Side-chain swaps in an antibody Fv directed at a FeoB-type G domain

The target was a FeoB-type G domain-containing protein: MKILLMGHPNVGKSVFFNRLTGANVIESNYSGTTVDYTRGYMSLEGKEVEVVDVPGTFSLDPKDKAEEVAVAMLKEAKDAYVICVIDSSKLERGLYLALQIIEEGYSVIIALNMDDVAEDKNIEIDNQKLEQILGVPVVSTIAVENIGISNVISRLKDAKPVDVEDITARGVGAA

The starting Fv, numbered sequentially along each chain, was: VH: QVQLVQSGAEVKKPGASVKVSCKASGYTFAYYFMHWVRQAPGQGLEWMGYIYALIDETKYNEKFRGKATMTSDTSASTAYMELSSLRSDDTAVYYCARLALIRGEDDYWGQGTTVTVSS VL: DIVMTQSPSTLSASVGDRVTITCKASQDIDPDLAWYQQKPGKAPKLLISDANRLQSGVPSRFSGSGSGTEFTLTISSLQPDDFATYFCQQYDSYPLTFGQGTKLEIK

All structures were predicted, and every effect on binding was a computational judgment of the modelled interface, not a measurement.

The first design made the swap VH H35→R in CDR-H1, where the histidine hydrogen-bonded to target E92. The calculation disfavored it, and the starting Fv remained the baseline. Arginine formed a salt bridge with E92, while the one between VL D92 and target K90 disappeared. The longer side chain may have been awkward to accommodate despite its complementary charge.

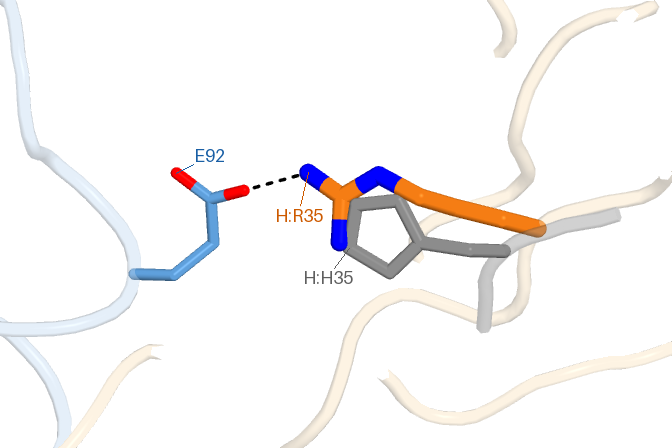
VH H35→R beside target E92, with the old side chain in gray, the new one in orange and target residues in blue. These views use one predicted model apiece and draw its polar contacts as dashes; the text counts only contacts that most of the models share.

In CDR-H2, VH Y52→W replaced a tyrosine that rested against target L95. The calculation was indifferent, so tyrosine stayed. Tryptophan reached target L91 and L130 as well as L95, suggesting that this hydrophobic patch had room for a larger ring but no need of it.

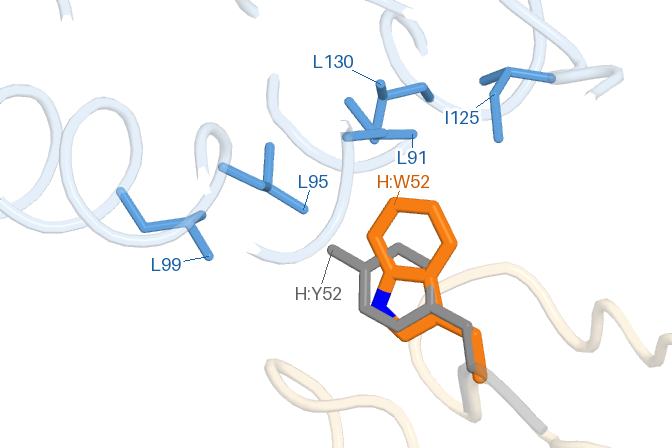
VH Y52→W among target L91, L95 and L130.

VH E105→M altered a CDR-H3 glutamate that lay against target Y96 and hydrogen-bonded to it. The swap was neither favored nor disfavored and was not retained. Methionine preserved the packing without the hydrogen bond, which therefore seemed to contribute little.

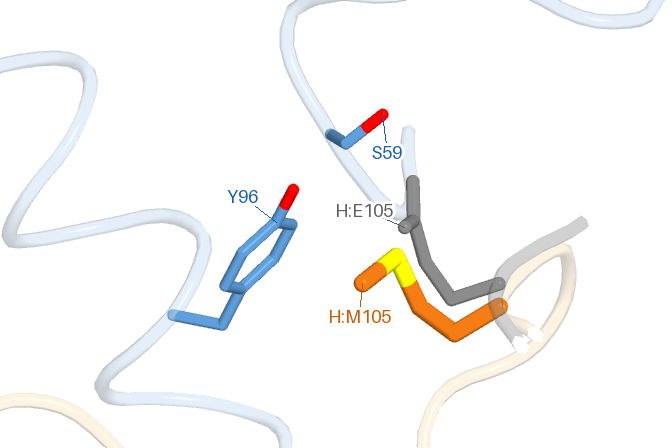
VH E105→M with target S59 and Y96.

In the same loop, VH R103→P removed an arginine that contacted target F58 and formed a salt bridge with target D64. This design was favored by the calculation and became the baseline. Proline still met F58, although both the D64 bridge and that between VL D92 and target K90 were lost. The contacts did not explain the gain; proline may have stiffened the loop in a suitable shape.

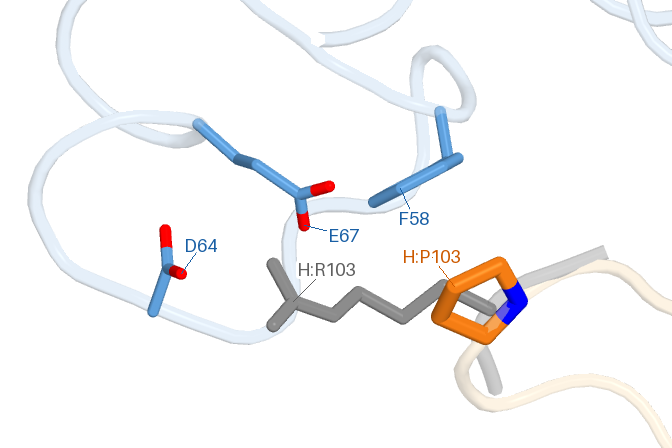
VH R103→P near target F58, D64 and E67.

VH Y31→L exchanged a CDR-H1 tyrosine that packed against target L99 and I167 and hydrogen-bonded to target E103. The calculation showed no clear preference, and the baseline stood. Leucine contacted target L99 and T168, so a smaller nonpolar side chain apparently served about as well.

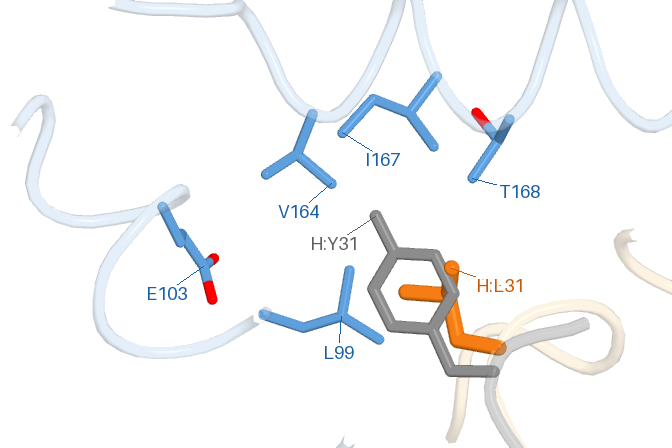
VH Y31→L with target L99, E103, I167 and T168.

The next design combined VH A30→V/Y31→L/D107→E with VL D50→Y. VH A30 and D107 had no persistent target contact, VH Y31 had the partners just described, and VL D50 formed a salt bridge with target R93. The calculation strongly favored the combination, and all four swaps entered the baseline. VH V30 now met target T168 and VL Y50 met target F58, whereas VH L31 only grazed the target and VH E107 stayed clear. VH T28, L54 and T74 gained contacts with target T168, I167 and V172, respectively. VH L101 lost a backbone hydrogen bond to target R93, and VH E105 no longer lay near the like-charged target D61. Added nonpolar packing plausibly drove the gain, but no single swap could be credited.

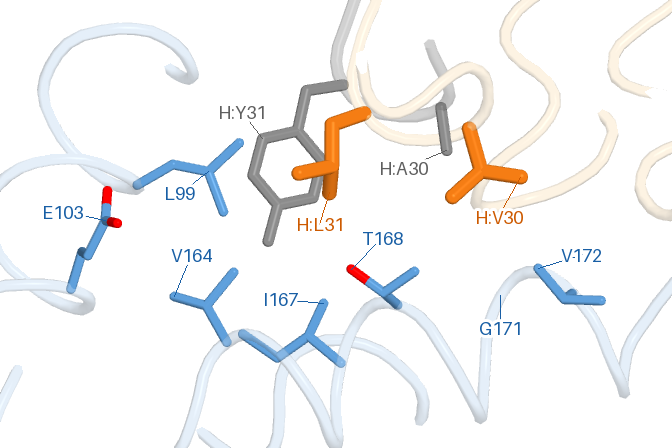
VH A30→V/Y31→L beside target L99, E103, I167 and T168.

VH V30→T/F33→Y/P103→R was then joined with VL D32→Y. The three VH residues had contacted target T168, E92 and F58, respectively, and VL D32 had formed salt bridges with target K90 and R93. This design was strongly disfavored and was dropped. The Fv could not be placed reliably on the target, leaving its new contacts unknown. Removing the aspartate and undoing the earlier proline swap were both plausible causes.

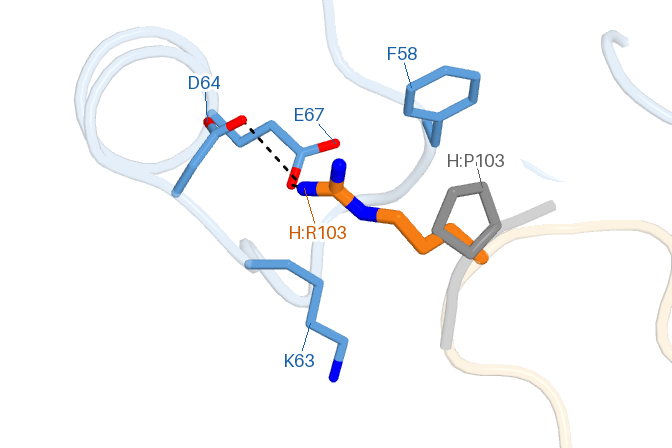
VH P103→R with target F58, K63, D64 and E67.

In VH Y32→F/D56→E/I102→L, the original tyrosine lay against target Y96, the aspartate brushed target K129, and the isoleucine contacted target F58, R93 and Y96. The calculation disfavored the set, leaving the baseline unchanged. VH F32 kept its partner, VH E56 formed a salt bridge with K129, and VH L102 added target H8. However, VH L54 lost target I167 and VH I55 lost its backbone hydrogen bond to K129, so these conservative swaps may have unsettled CDR-H2.

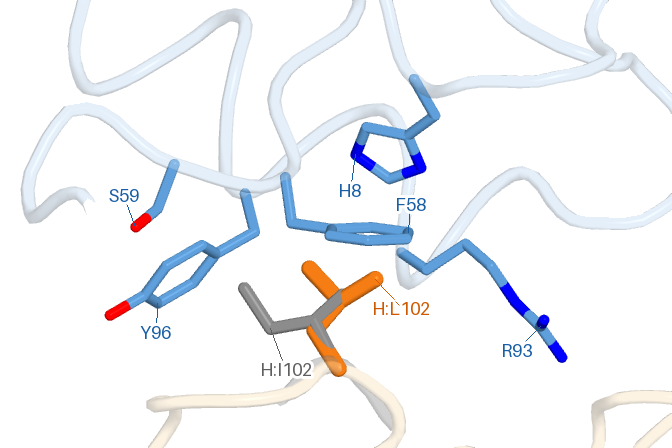
VH I102→L among target H8, F58, R93 and Y96.

VH F33→K/I55→Q/K59→V replaced a ring lying on target E92, an isoleucine set against target K129, L130 and I133, and a lysine skimming target N122 and I123. It was heavily disfavored by the calculation and discarded. The Fv shifted on the target: VH K33 still contacted E92, VH Q55 moved to target L91, and VH V59 had no lasting partner. The hydrogen bond from VH H35 to E92 vanished, as did the contact between VH Y32 and target Y96. Making two hydrophobic positions polar probably helped dislodge the original arrangement.

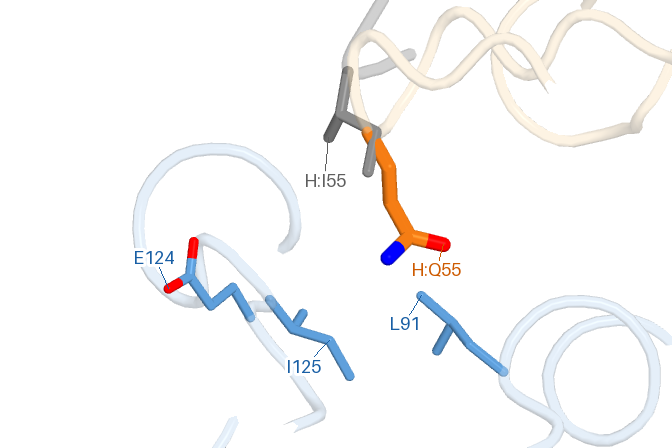
VH I55→Q near target L91, E124 and I125, with the old binder superimposed on the new pose.

VL D32→Q changed only the CDR-L1 aspartate that paired with target K90 and R93. The calculation disfavored it, and aspartate was kept. Glutamine lost both salt bridges and made only glancing contact with R93. New packing by VH K59 and L101 did not compensate, which suggested that this basic patch called for a negative charge.

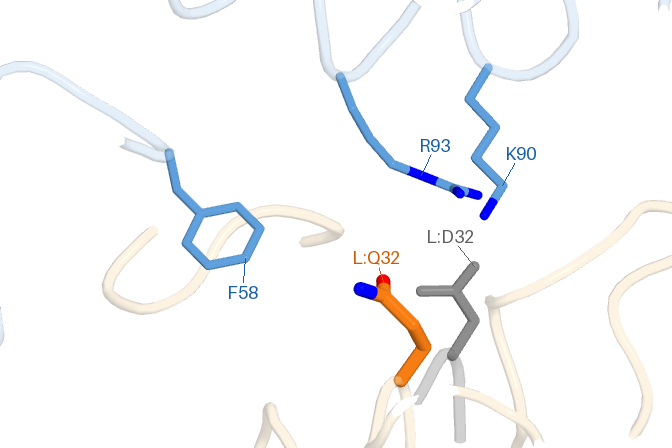
VL D32→Q with target F58, K90 and R93.

Another design paired VH L31→Q/D56→I with VL Y50→H. VH L31 had sat loosely among target L99, V164, I167 and T168, VH D56 had brushed target K129, and VL Y50 had leaned on target F58. The result was strongly disfavored and not carried forward. VH Q31 contacted L99, VH I56 grazed target K129 and A174, and VL H50 still met F58. These modest changes did not account for the decline, although a polar amide in largely nonpolar surroundings may have been costly.

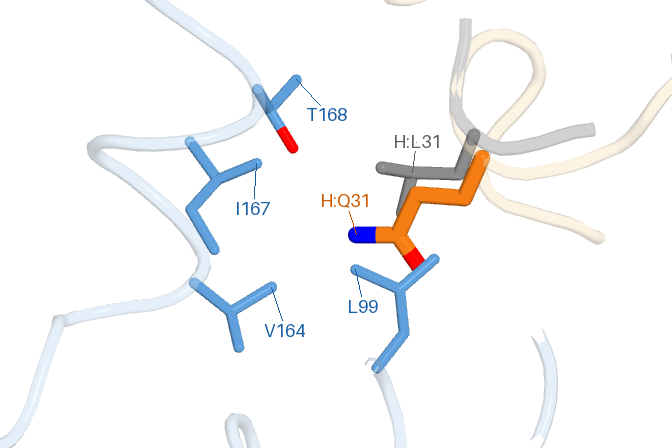
VH L31→Q among target L99, V164, I167 and T168.

VH E57→A trimmed a CDR-H2 glutamate in marginal contact with target E124. The calculation was essentially unmoved, and the baseline held. Alanine made no stable contact, implying that the nearness of the two acids had mattered little.

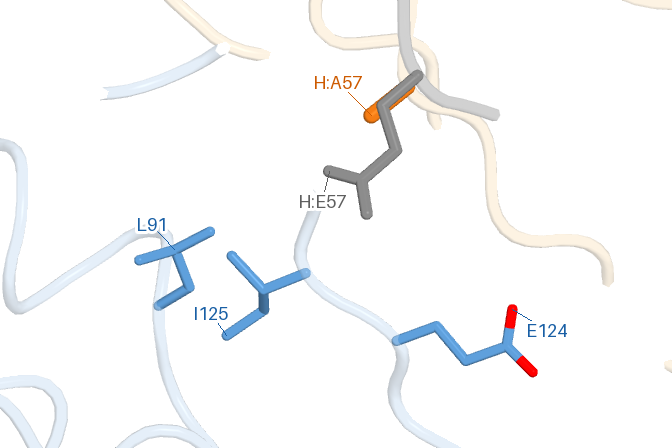
VH E57→A near target L91, E124 and I125.

The same glutamate was changed in VH E57→D, together with VL N52→D/L96→F at two positions lacking sustained target contact. The calculation favored this design, which became the baseline. VH D57 remained at the fringe of target E124, and neither new VL residue engaged the target. Direct contacts thus offered no explanation, though better loop support or longer-range electrostatics might have contributed.

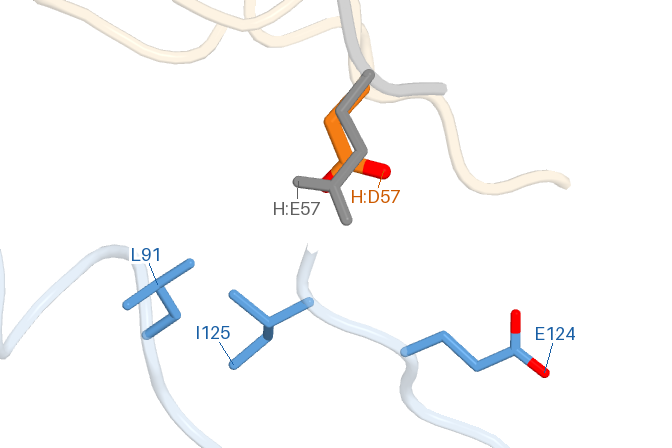
VH E57→D near target L91, E124 and I125.

VH L54→T/L101→H with VL D32→W replaced leucines touching target I133 and E92, respectively, and the aspartate bridging target K90 and R93. The calculation strongly disfavored it. VH T54 contacted target L130 and I133, VH H101 hydrogen-bonded to E92, and VL W32 lay against target F58 and R93. Both of the aspartate's salt bridges were gone, and VH V30, K59 and T74 lost contacts with target T168, N122 and V172. The missing charge probably contributed, as with glutamine, but the swaps could not be separated.

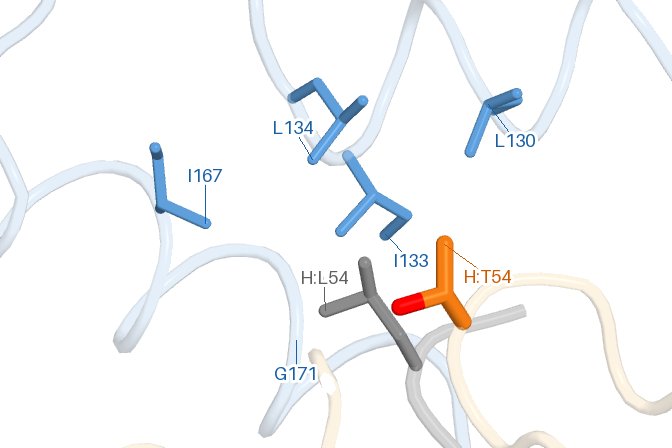
VH L54→T with target L130, I133 and L134.

The best design, strongly favored by the calculation over the starting Fv, carried VH A30→V/Y31→L/E57→D/R103→P/D107→E and VL D50→Y/N52→D/L96→F: VH: QVQLVQSGAEVKKPGASVKVSCKASGYTFVLYFMHWVRQAPGQGLEWMGYIYALIDDTKYNEKFRGKATMTSDTSASTAYMELSSLRSDDTAVYYCARLALIPGEDEYWGQGTTVTVSS VL: DIVMTQSPSTLSASVGDRVTITCKASQDIDPDLAWYQQKPGKAPKLLISYADRLQSGVPSRFSGSGSGTEFTLTISSLQPDDFATYFCQQYDSYPFTFGQGTKLEIK

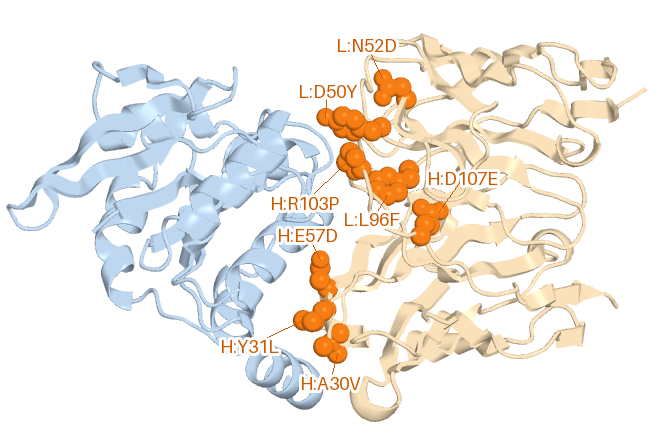
The whole final complex, with the target in pale blue, the binder in pale orange and side chains differing from the start as orange spheres.

Overall, the predictions favored a largely nonpolar interface with two polar anchors: aspartate at VL 32 for target K90 and R93, and histidine at VH 35 for target E92, which VH F33 and L101 also contacted. Around target F58 and Y96 they favored proline at VH 103, accompanied by VH Y32, VH I102 and VL Y50. Either tyrosine or tryptophan suited VH 52 against target L95. The preferred designs also held aliphatic residues at VH 54 and 55 by target I133, and at VH 30 and 31 near target T168, although that evidence came from combined swaps. The predictions went against removing the VL 32 charge, placing arginine at VH 35, and combinations that made the hydrophobic positions polar. An added salt bridge or a wider set of contacts did not by itself ensure better predicted binding.